The target was 30S ribosomal protein S23 from Bacteroidota: MFLNLKHKSLDVYLVIRELVKETYKVNILLPVEERFNMIQQIRRAAISVKLNLAEGSTRKSEAERRRFYEISRGSEVEIDAALESAVDLNYFVIEDLNHIGVLLNRCFAMISKMIEK

The starting binder was a nanobody: QVQLVESGGGLVQAGGSLRLSCAASGFTFSLHDTYWYRQAPGKEREWVAAIYRVGGITRYADSVKGRFTISRDNAKNTVYLQMNSLKPEDTAVYYCNVNIYPGGGGGERYWGQGTQVTVSA

Predicted starting complex, target first:
């Protein structure tokens, strides 16, 4: 926002911003009893996707950039796994998660491509 | 005991409108998310719309967006589906559904018996 950094124009960064917004919206629908458990963990993972991508993009070393991008992508897997449990517990049906699912898939594919390069 | 009773179905010409109702009893209606599903002959049951207990949040299947509106009246323990610009493809038995959270984590789904909607060309 305030720093003029190259990663801010990346398509993946724009998708991550939307993923964070959608994740927080979905979390509102979880039961209040999950506030300090599932909700907290999912919020931390969503922010981690963004922060690790941003940090990786500032690193000069290809190895360091890849390391941060892998942590970012791993946080997406954490979100996906937690939402699977939410469906298993009948907090959601899968269709409740259609939009966040599209964002997760897009973001995962983009970060994976960045890692493979 | 949880009960869901759909009504308002019928025969309508393409381009017409119907309003479905689902009357709920046996649980605290305002604390739970409610859904509409439909099942056409020979097809799997499909999700149509949801209205969540968190005020005003609704979601729709792409096939009905802009034509259908889900709403609820907590005082009447009723969820509605306003169906406009109906097409023959909307012909199905329409079911309402609720996820009920008995406490201690996890929910349980309950279904109504359905109401038939038939849209003629």
């Amino acid at each position: 926002m305030f720093l003029n950094l190259k990663h801010k124009s990346l398509d993946v960064y724009l998708v991550i911003r939307e993923l964070v917004k959608e994740t927080y919206k979905v979390n509102i629908l979880l039961p209040v009893e999950e506030r300090f458990n599932m909700i907290q963990q999912i919020r931390r993972a969503a922010i981690s996707v963004k922060l690790n991508l941003a940090e990786g993009s500032t690193r000069k070393s290809e190895a360091e950039r890849r390391r941060f991008y892998e942590i970012s992508r791993g946080s997406e897997v954490e979100i996906d796994a937690a939402l699977e449990s939410a469906v298993d517990l009948n907090y959601f049906v899968i269709e409740d998660l259609n939009h966040i699912g599209v964002l997760l898939n897009r973001c995962f594919a983009m970060i994976s491509k960045m890692i493979e390069k | 005991q949880v009960q869901l009773v759909e009504s308002g179905g019928g025969l309508v010409q393409a381009g017409g409108s119907l309003r479905l109702s689902c009357a709920a009893s046996g649980f605290t209606f305002s604390l739970h998310d409610t859904y509409w599903y439909r099942q056409a002959p020979g097809k799997e049951r499909e999700w149509v719309a949801a209205i969540y207990r968190v005020g005003g949040i609704t979601r729709y299947a792409d096939s009905v967006k802009g034509r259908f509106t889900i709403s609820r009246d907590n005082a009447k323990n009723t969820v509605y589906l306003q169906m406009n610009s109906l097409k023959p493809e909307d012909t199905a038995v329409y079911y309402c559904n609720v996820n009920i959270y008995p406490g201690g984590g996890g929910g349980e789904r309950y279904w109504g018996q359905g109401t038939q909607v038939t849209v003629s060309a």

The site comprised the target's Lys25, Ile28, Leu29 and Pro31, together with the helix and loop residues from Leu89 to Leu97. Numbering is sequential along each chain, not an antibody scheme. All structures, and all judgments of whether binding rose, fell or held, were computed rather than measured. Each round made swaps in the incumbent, the best binder so far.

## Round 1

The swaps were arginine 53 to proline, glycine 104 to serine and arginine 109 to lysine. The starting binder had no reliable pose from which to read contacts. The variant was predicted to reduce affinity and was dropped. It too lacked a pose, leaving the loss unexplained.

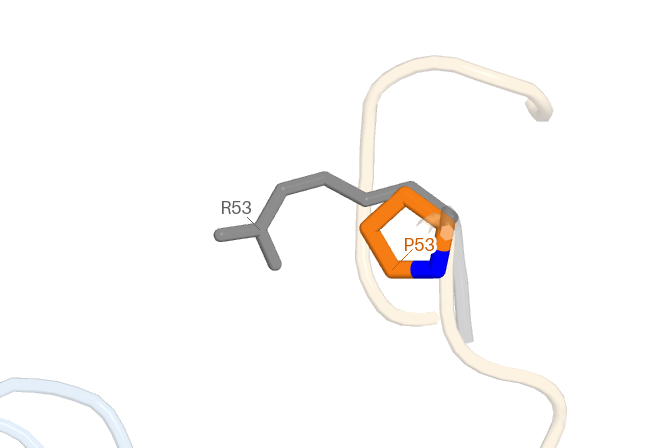
Arginine 53 to proline, with the old side chain in gray overlaid on the new in orange, and no target residue (blue elsewhere) near enough to draw. Here and below, any dashes link polar atoms that lie close in one sampled model; the text counts only contacts that most of the models share.

## Round 2

Tyrosine 52 to valine, tyrosine 101 to leucine and glutamate 108 to glutamine were tried on the same unplaced binder. The model suggested lower affinity, and the incumbent stayed. No dependable interface emerged to show why.

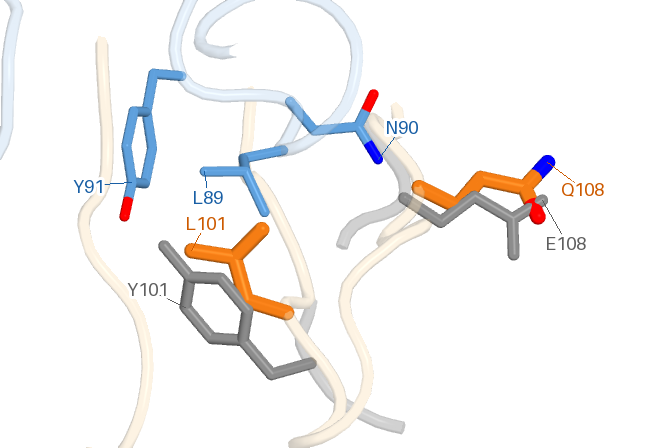
Tyrosine 101 to leucine and glutamate 108 to glutamine, overlaid near target Leu89, Asn90 and Tyr91.

## Round 3

Tyrosine 52 to lysine, glycine 106 to isoleucine and glutamate 108 to aspartate were evaluated, again without known contacts. The computed call was unfavorable, and they were discarded. Placement remained too uncertain to suggest a cause.

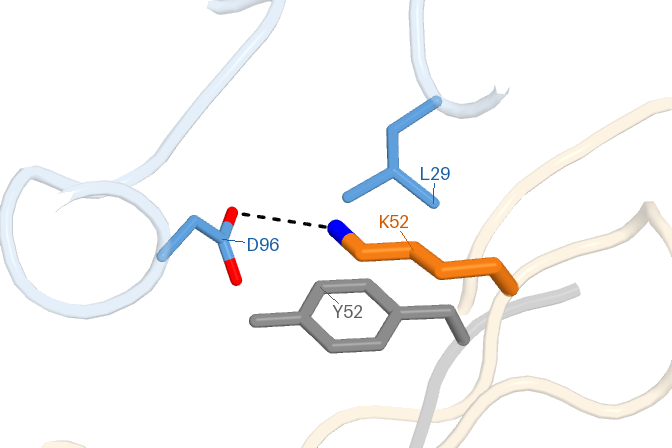
Tyrosine 52 to lysine, with target Leu29 and Asp96.

## Round 4

Histidine 32 to asparagine changed a CDR1 residue with no established partner. Predicted binding was about the same, so the starting design stood. The asparagine made no lasting contact with the target.

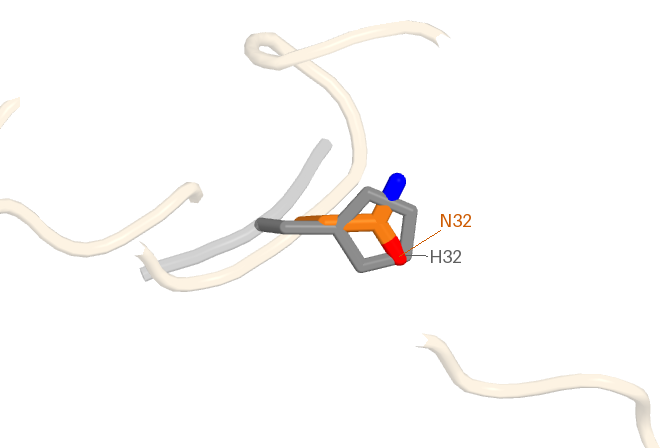
Histidine 32 to asparagine, with no target residue near enough to draw.

## Round 5

Tyrosine 101 to phenylalanine removed a hydroxyl from the still unplaced CDR3. The swap was predicted to enhance affinity and was kept. The binder now had a credible pose, with Phe101 against target Pro31 and Tyr91. That largely nonpolar patch probably suited a plain ring better than one bearing a hydroxyl, which is costly to bury.

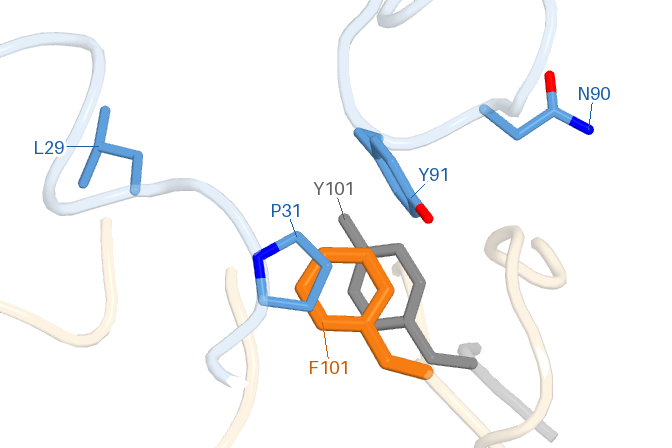
Tyrosine 101 to phenylalanine, with target Leu29, Pro31, Asn90 and Tyr91.

## Round 6

Glycine 107 to alanine added a methyl where the binder's backbone hydrogen-bonded to that of target Leu89. The model put affinity far lower, and glycine stayed. The pose became unreliable, perhaps because this version of CDR3 could not accommodate the methyl.

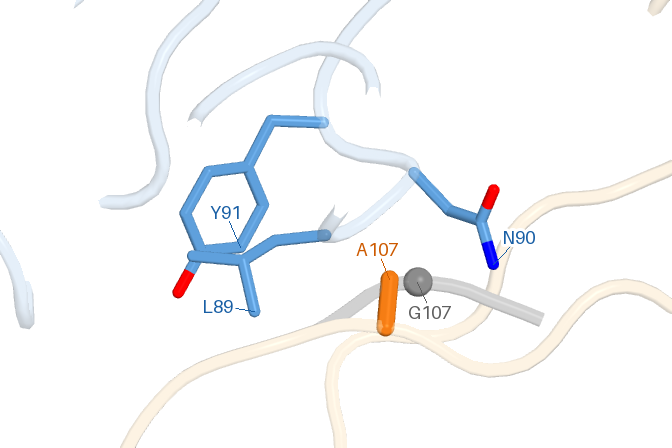
Glycine 107 to alanine, with target Leu89, Asn90 and Tyr91.

## Round 7

This round combined arginine 53 to tyrosine, arginine 59 to histidine and glycine 106 to isoleucine. Arg53 had hydrogen-bonded to the target backbone at Leu29 and Leu30, and Gly106's backbone to target Tyr91. Arg59 had paired with target Glu22 and bonded to Asp96's backbone, close to the like-charged Lys25.

The computed call was strongly unfavorable, and the set was dropped. No trustworthy pose remained. Losing those polar bonds was a plausible cause, though no single swap could be blamed.

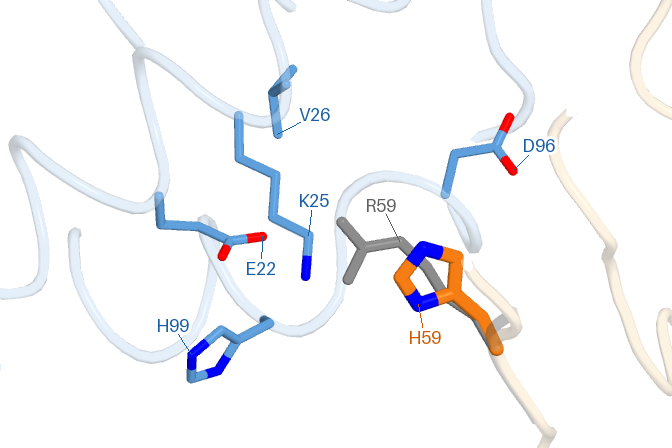
Arginine 59 to histidine, laid onto the earlier pose near target Glu22, Lys25 and Asp96.

## Round 8

Next came alanine 50 to asparagine, tyrosine 52 to asparagine and arginine 109 to histidine. Tyr52 had rested against target Leu29 and Asp96, hydrogen-bonding to the latter. Ala50 had only grazed target Asp96, and Arg109 target Asn90, Phe92 and Val93.

The variant was predicted to bind far worse and was rejected. It could not be placed reliably, possibly because asparagine lacked the tyrosine's reach and packing surface.

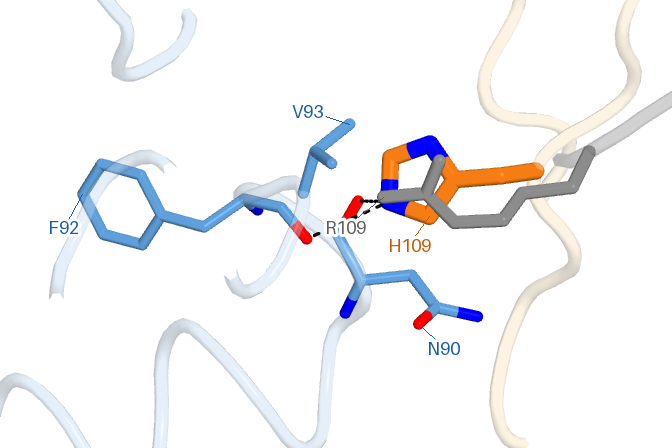
Arginine 109 to histidine, with target Asn90, Phe92 and Val93.

## Round 9

The swaps were tyrosine 35 to arginine, proline 102 to leucine and glycine 103 to arginine. Tyr35 had packed against and hydrogen-bonded to target Asp96. Pro102 had no steady partner, and Gly103 had brushed target Glu33.

The combination was predicted to enhance affinity and became the incumbent. Arg35 formed a salt bridge with target Asp96 and lay against Val93, while binder Arg109 gained a hydrogen bond to target Phe92's backbone. Positions 102 and 103 gained nothing, making the new charge pair the likeliest contributor, although it was not tested alone.

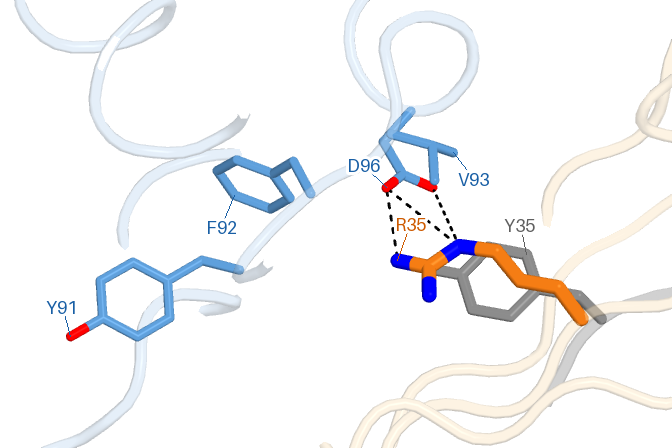
Tyrosine 35 to arginine, with target Tyr91, Phe92, Val93 and Asp96.

## Round 10

Tyrosine 52 to leucine accompanied arginine 103 to glycine and arginine 109 to histidine. Tyr52 had held target Leu29 and Asp96, Arg103 had skimmed target Glu33, and Arg109 had hydrogen-bonded to target Asn90 and Phe92.

The model suggested much lower affinity, and the incumbent stayed. The binder shifted: Leu52 only grazed target Val32, Gly103 had no steady contact, and His109 met target Asn90 and Val93. Framework Trp47 lost its packing against target Glu95. Removing the tyrosine may have released an anchor.

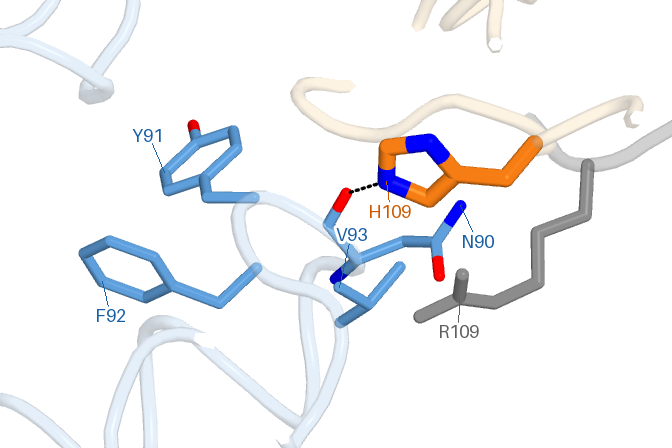
Arginine 109 to histidine, with target Asn90, Tyr91, Phe92 and Val93.

## Round 11

Histidine 32 to asparagine, isoleucine 57 to glutamate, phenylalanine 101 to valine and glycine 107 to alanine were evaluated together. His32 had no stable partner, and Ile57 had brushed target Ile28 and Leu29. Phe101 had covered target Pro31 and Tyr91, while Gly107's backbone had bonded to target Leu89 and Asn90.

The computed call was favorable, and all were carried forward. Glu57 formed a salt bridge with target Lys25, Val101 retained only target Pro31, and Asn32 stayed unengaged. Ala107 kept the backbone bonds and packed against target Asn90 and Tyr91. The charge pair probably helped, and the smaller Val101 may have eased the fit of the alanine that had fared badly in round 6.

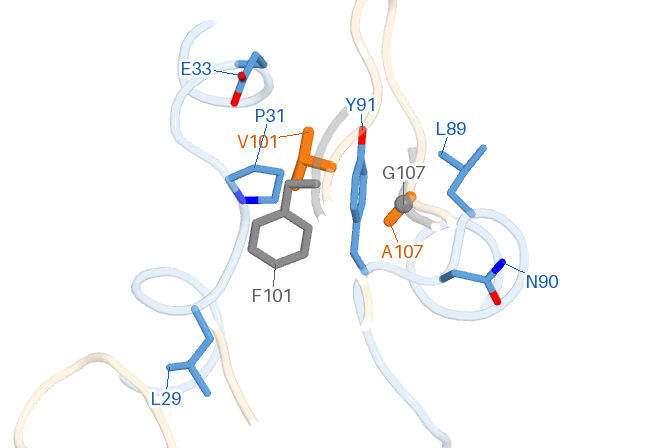
Glycine 107 to alanine and phenylalanine 101 to valine, with target Pro31, Leu89, Asn90 and Tyr91.

## Round 12

The swaps were leucine 31 to threonine, arginine 59 to lysine and valine 101 to proline. Leu31 had no lasting contact, and Val101 had touched target Pro31. Arg59 had engaged target Glu22 and Asp96's backbone while sitting near Lys25.

The variant was predicted to bind better and took over. Thr31 remained free and Pro101 still met target Pro31. Lys59 kept the backbone bond but lost both the salt bridge and the close approach to target Lys25, so relief of repulsion may have outweighed the lost attraction.

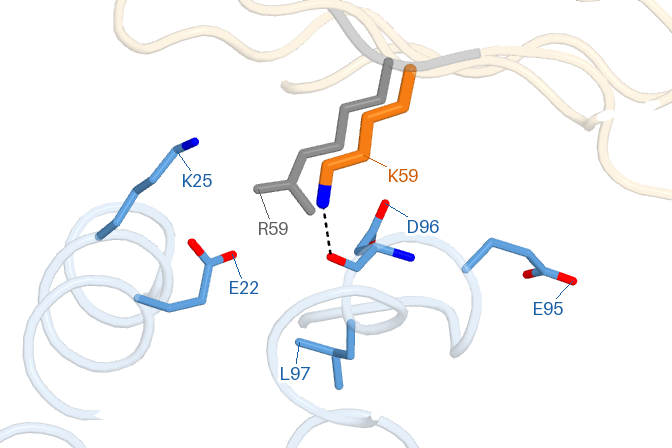
Arginine 59 to lysine, with target Glu22, Lys25 and Asp96.

## Round 13

Aspartate 33 to glycine came with arginine 53 to methionine and proline 101 to phenylalanine. Asp33 had grazed target Leu29, Arg53 had bonded to the target backbone at Ile28 and Leu29, and Pro101 had rested on target Pro31.

The set was predicted to enhance affinity and was kept. Gly33 and Met53 made no steady contacts, but Phe101 spanned target Pro31 and Tyr91 again, while binder Ala107 lost its packing on that tyrosine. Binder Asn32 now lay against target Leu29 and hydrogen-bonded to its backbone and Tyr91's. A flexible glycine next door may have let the asparagine settle in.

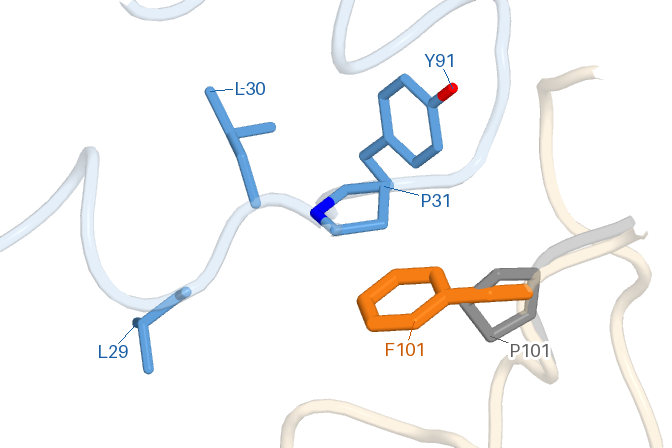
Proline 101 to phenylalanine, with target Leu29, Leu30, Pro31 and Tyr91.

## Round 14

Lysine 59 to arginine, arginine 103 to glycine and alanine 107 to glycine restored starting residues. Lys59 had bonded to target Asp96's backbone, Arg103 had no regular partner, and Ala107 had added packing against target Asn90 to its backbone bonds.

The model suggested lower affinity, and the incumbent held. Arg59 regained target Glu22 but again approached Lys25 and lacked the Asp96 bond. Gly103 brushed target Glu33, and Gly107 lost the packing. Repulsion and a looser fit could both have contributed.

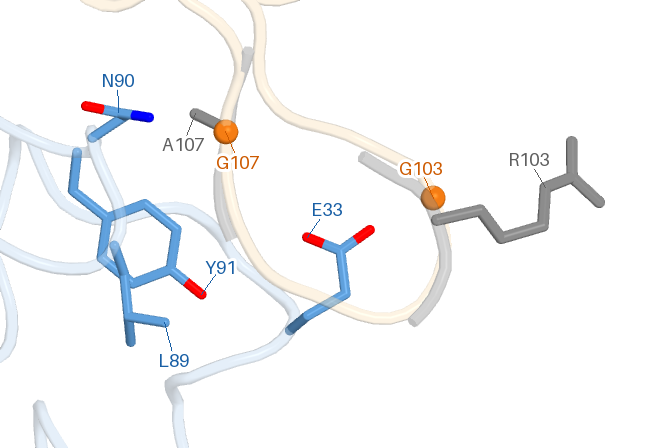
Alanine 107 to glycine and arginine 103 to glycine, with target Glu33, Leu89, Asn90 and Tyr91.

## Round 15

This round evaluated valine 54 to lysine, asparagine 99 to serine, phenylalanine 101 to isoleucine and glycine 106 to phenylalanine. Val54 had packed against target Ile28 and Leu29, and Phe101 against target Pro31 and Tyr91. Asn99 had bonded to target Asn90's backbone, and Gly106's backbone to target Tyr91.

The computed call was strongly unfavorable, and none was kept. The pose was no longer credible. Charge on a hydrophobic patch and bulk at a glycine were plausible, unseparated causes.

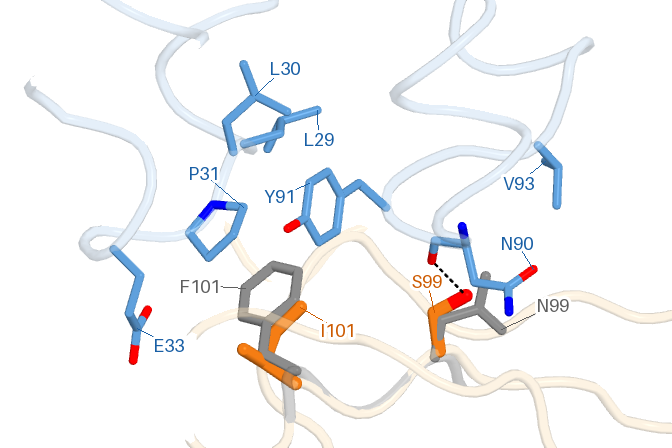
Phenylalanine 101 to isoleucine and asparagine 99 to serine, with target Leu29, Pro31, Asn90 and Tyr91.

## Round 16

The swaps were asparagine 32 to valine, tyrosine 52 to phenylalanine and asparagine 99 to arginine. The asparagines had hydrogen-bonded to the target backbone at Leu29, Tyr91 and Asn90, and the tyrosine to target Asp96.

Predicted binding was far worse, and the variant was dropped. It had no reliable placement, perhaps because valine and phenylalanine side chains cannot supply those hydrogen bonds and arginine is much longer than asparagine.

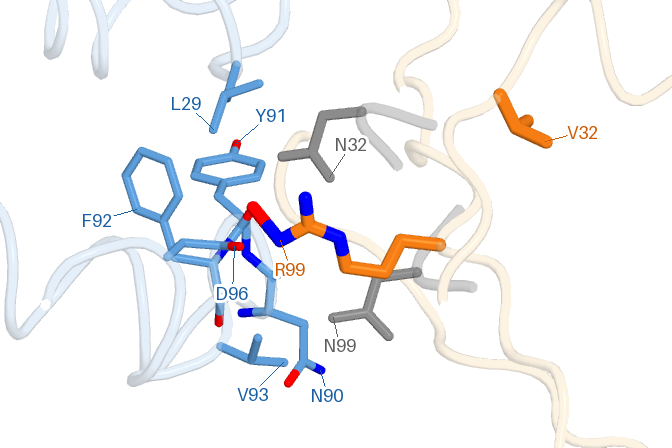
Asparagine 99 to arginine and asparagine 32 to valine, with target Leu29, Asn90, Tyr91 and Asp96.

## Round 17

Asparagine 32 to valine, tyrosine 52 to serine and asparagine 99 to serine replaced the same partners of the target backbone and Asp96. The variant was predicted to reduce affinity sharply and was rejected. Again no dependable pose emerged. The serines may have been too short to reach, although Val32 could also explain both this loss and the previous one.

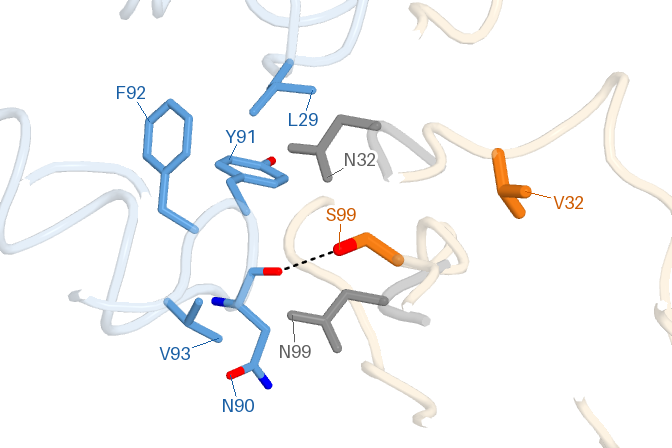
Asparagine 99 to serine and asparagine 32 to valine, with target Leu29, Asn90 and Tyr91.

## The resulting design

The round 13 design was best overall, with a confidently modelled interface and far better predicted binding than the start: QVQLVESGGGLVQAGGSLRLSCAASGFTFSTNGTRWYRQAPGKEREWVAAIYMVGGETKYADSVKGRFTISRDNAKNTVYLQMNSLKPEDTAVYYCNVNIFLRGGGAERYWGQGTQVTVSA

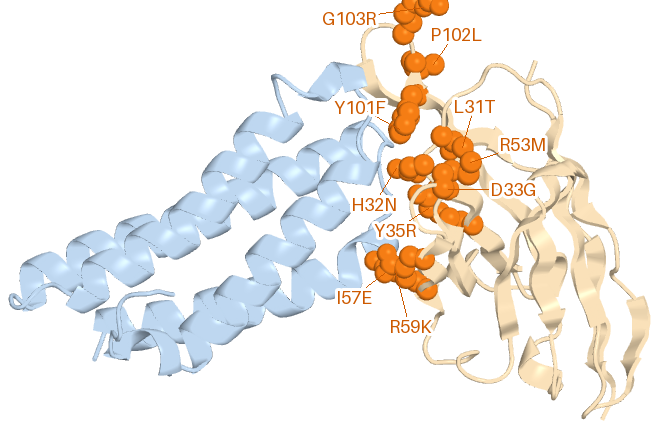
The final complex, with the target pale blue, the binder pale orange and side chains changed from the start as orange spheres.

The predictions favored surrounding target Asp96 with binder Arg35 for charge, Tyr52 for packing and a hydrogen bond, and Lys59 for a backbone bond. Nearby, acidic Glu57 answered target Lys25, and Trp47 lay against target Glu95. Nonpolar side chains suited binder position 54, against target Ile28 and Leu29, and position 101, against target Pro31, where phenylalanine also reached Tyr91. Binder Asn32 and Asn99 satisfied exposed target backbone, while small Gly106 and Ala107, supported by Arg109, fitted along target Leu89 to Tyr91.

The predictions disfavored the starting tyrosine at binder position 101, as well as combinations that replaced Tyr52, Asn32 or Asn99, enlarged Gly106, charged position 54 or returned arginine to 59. Most of that evidence came from grouped swaps, and context mattered: Ala107 was predicted to be harmful alone, yet belonged to the best design.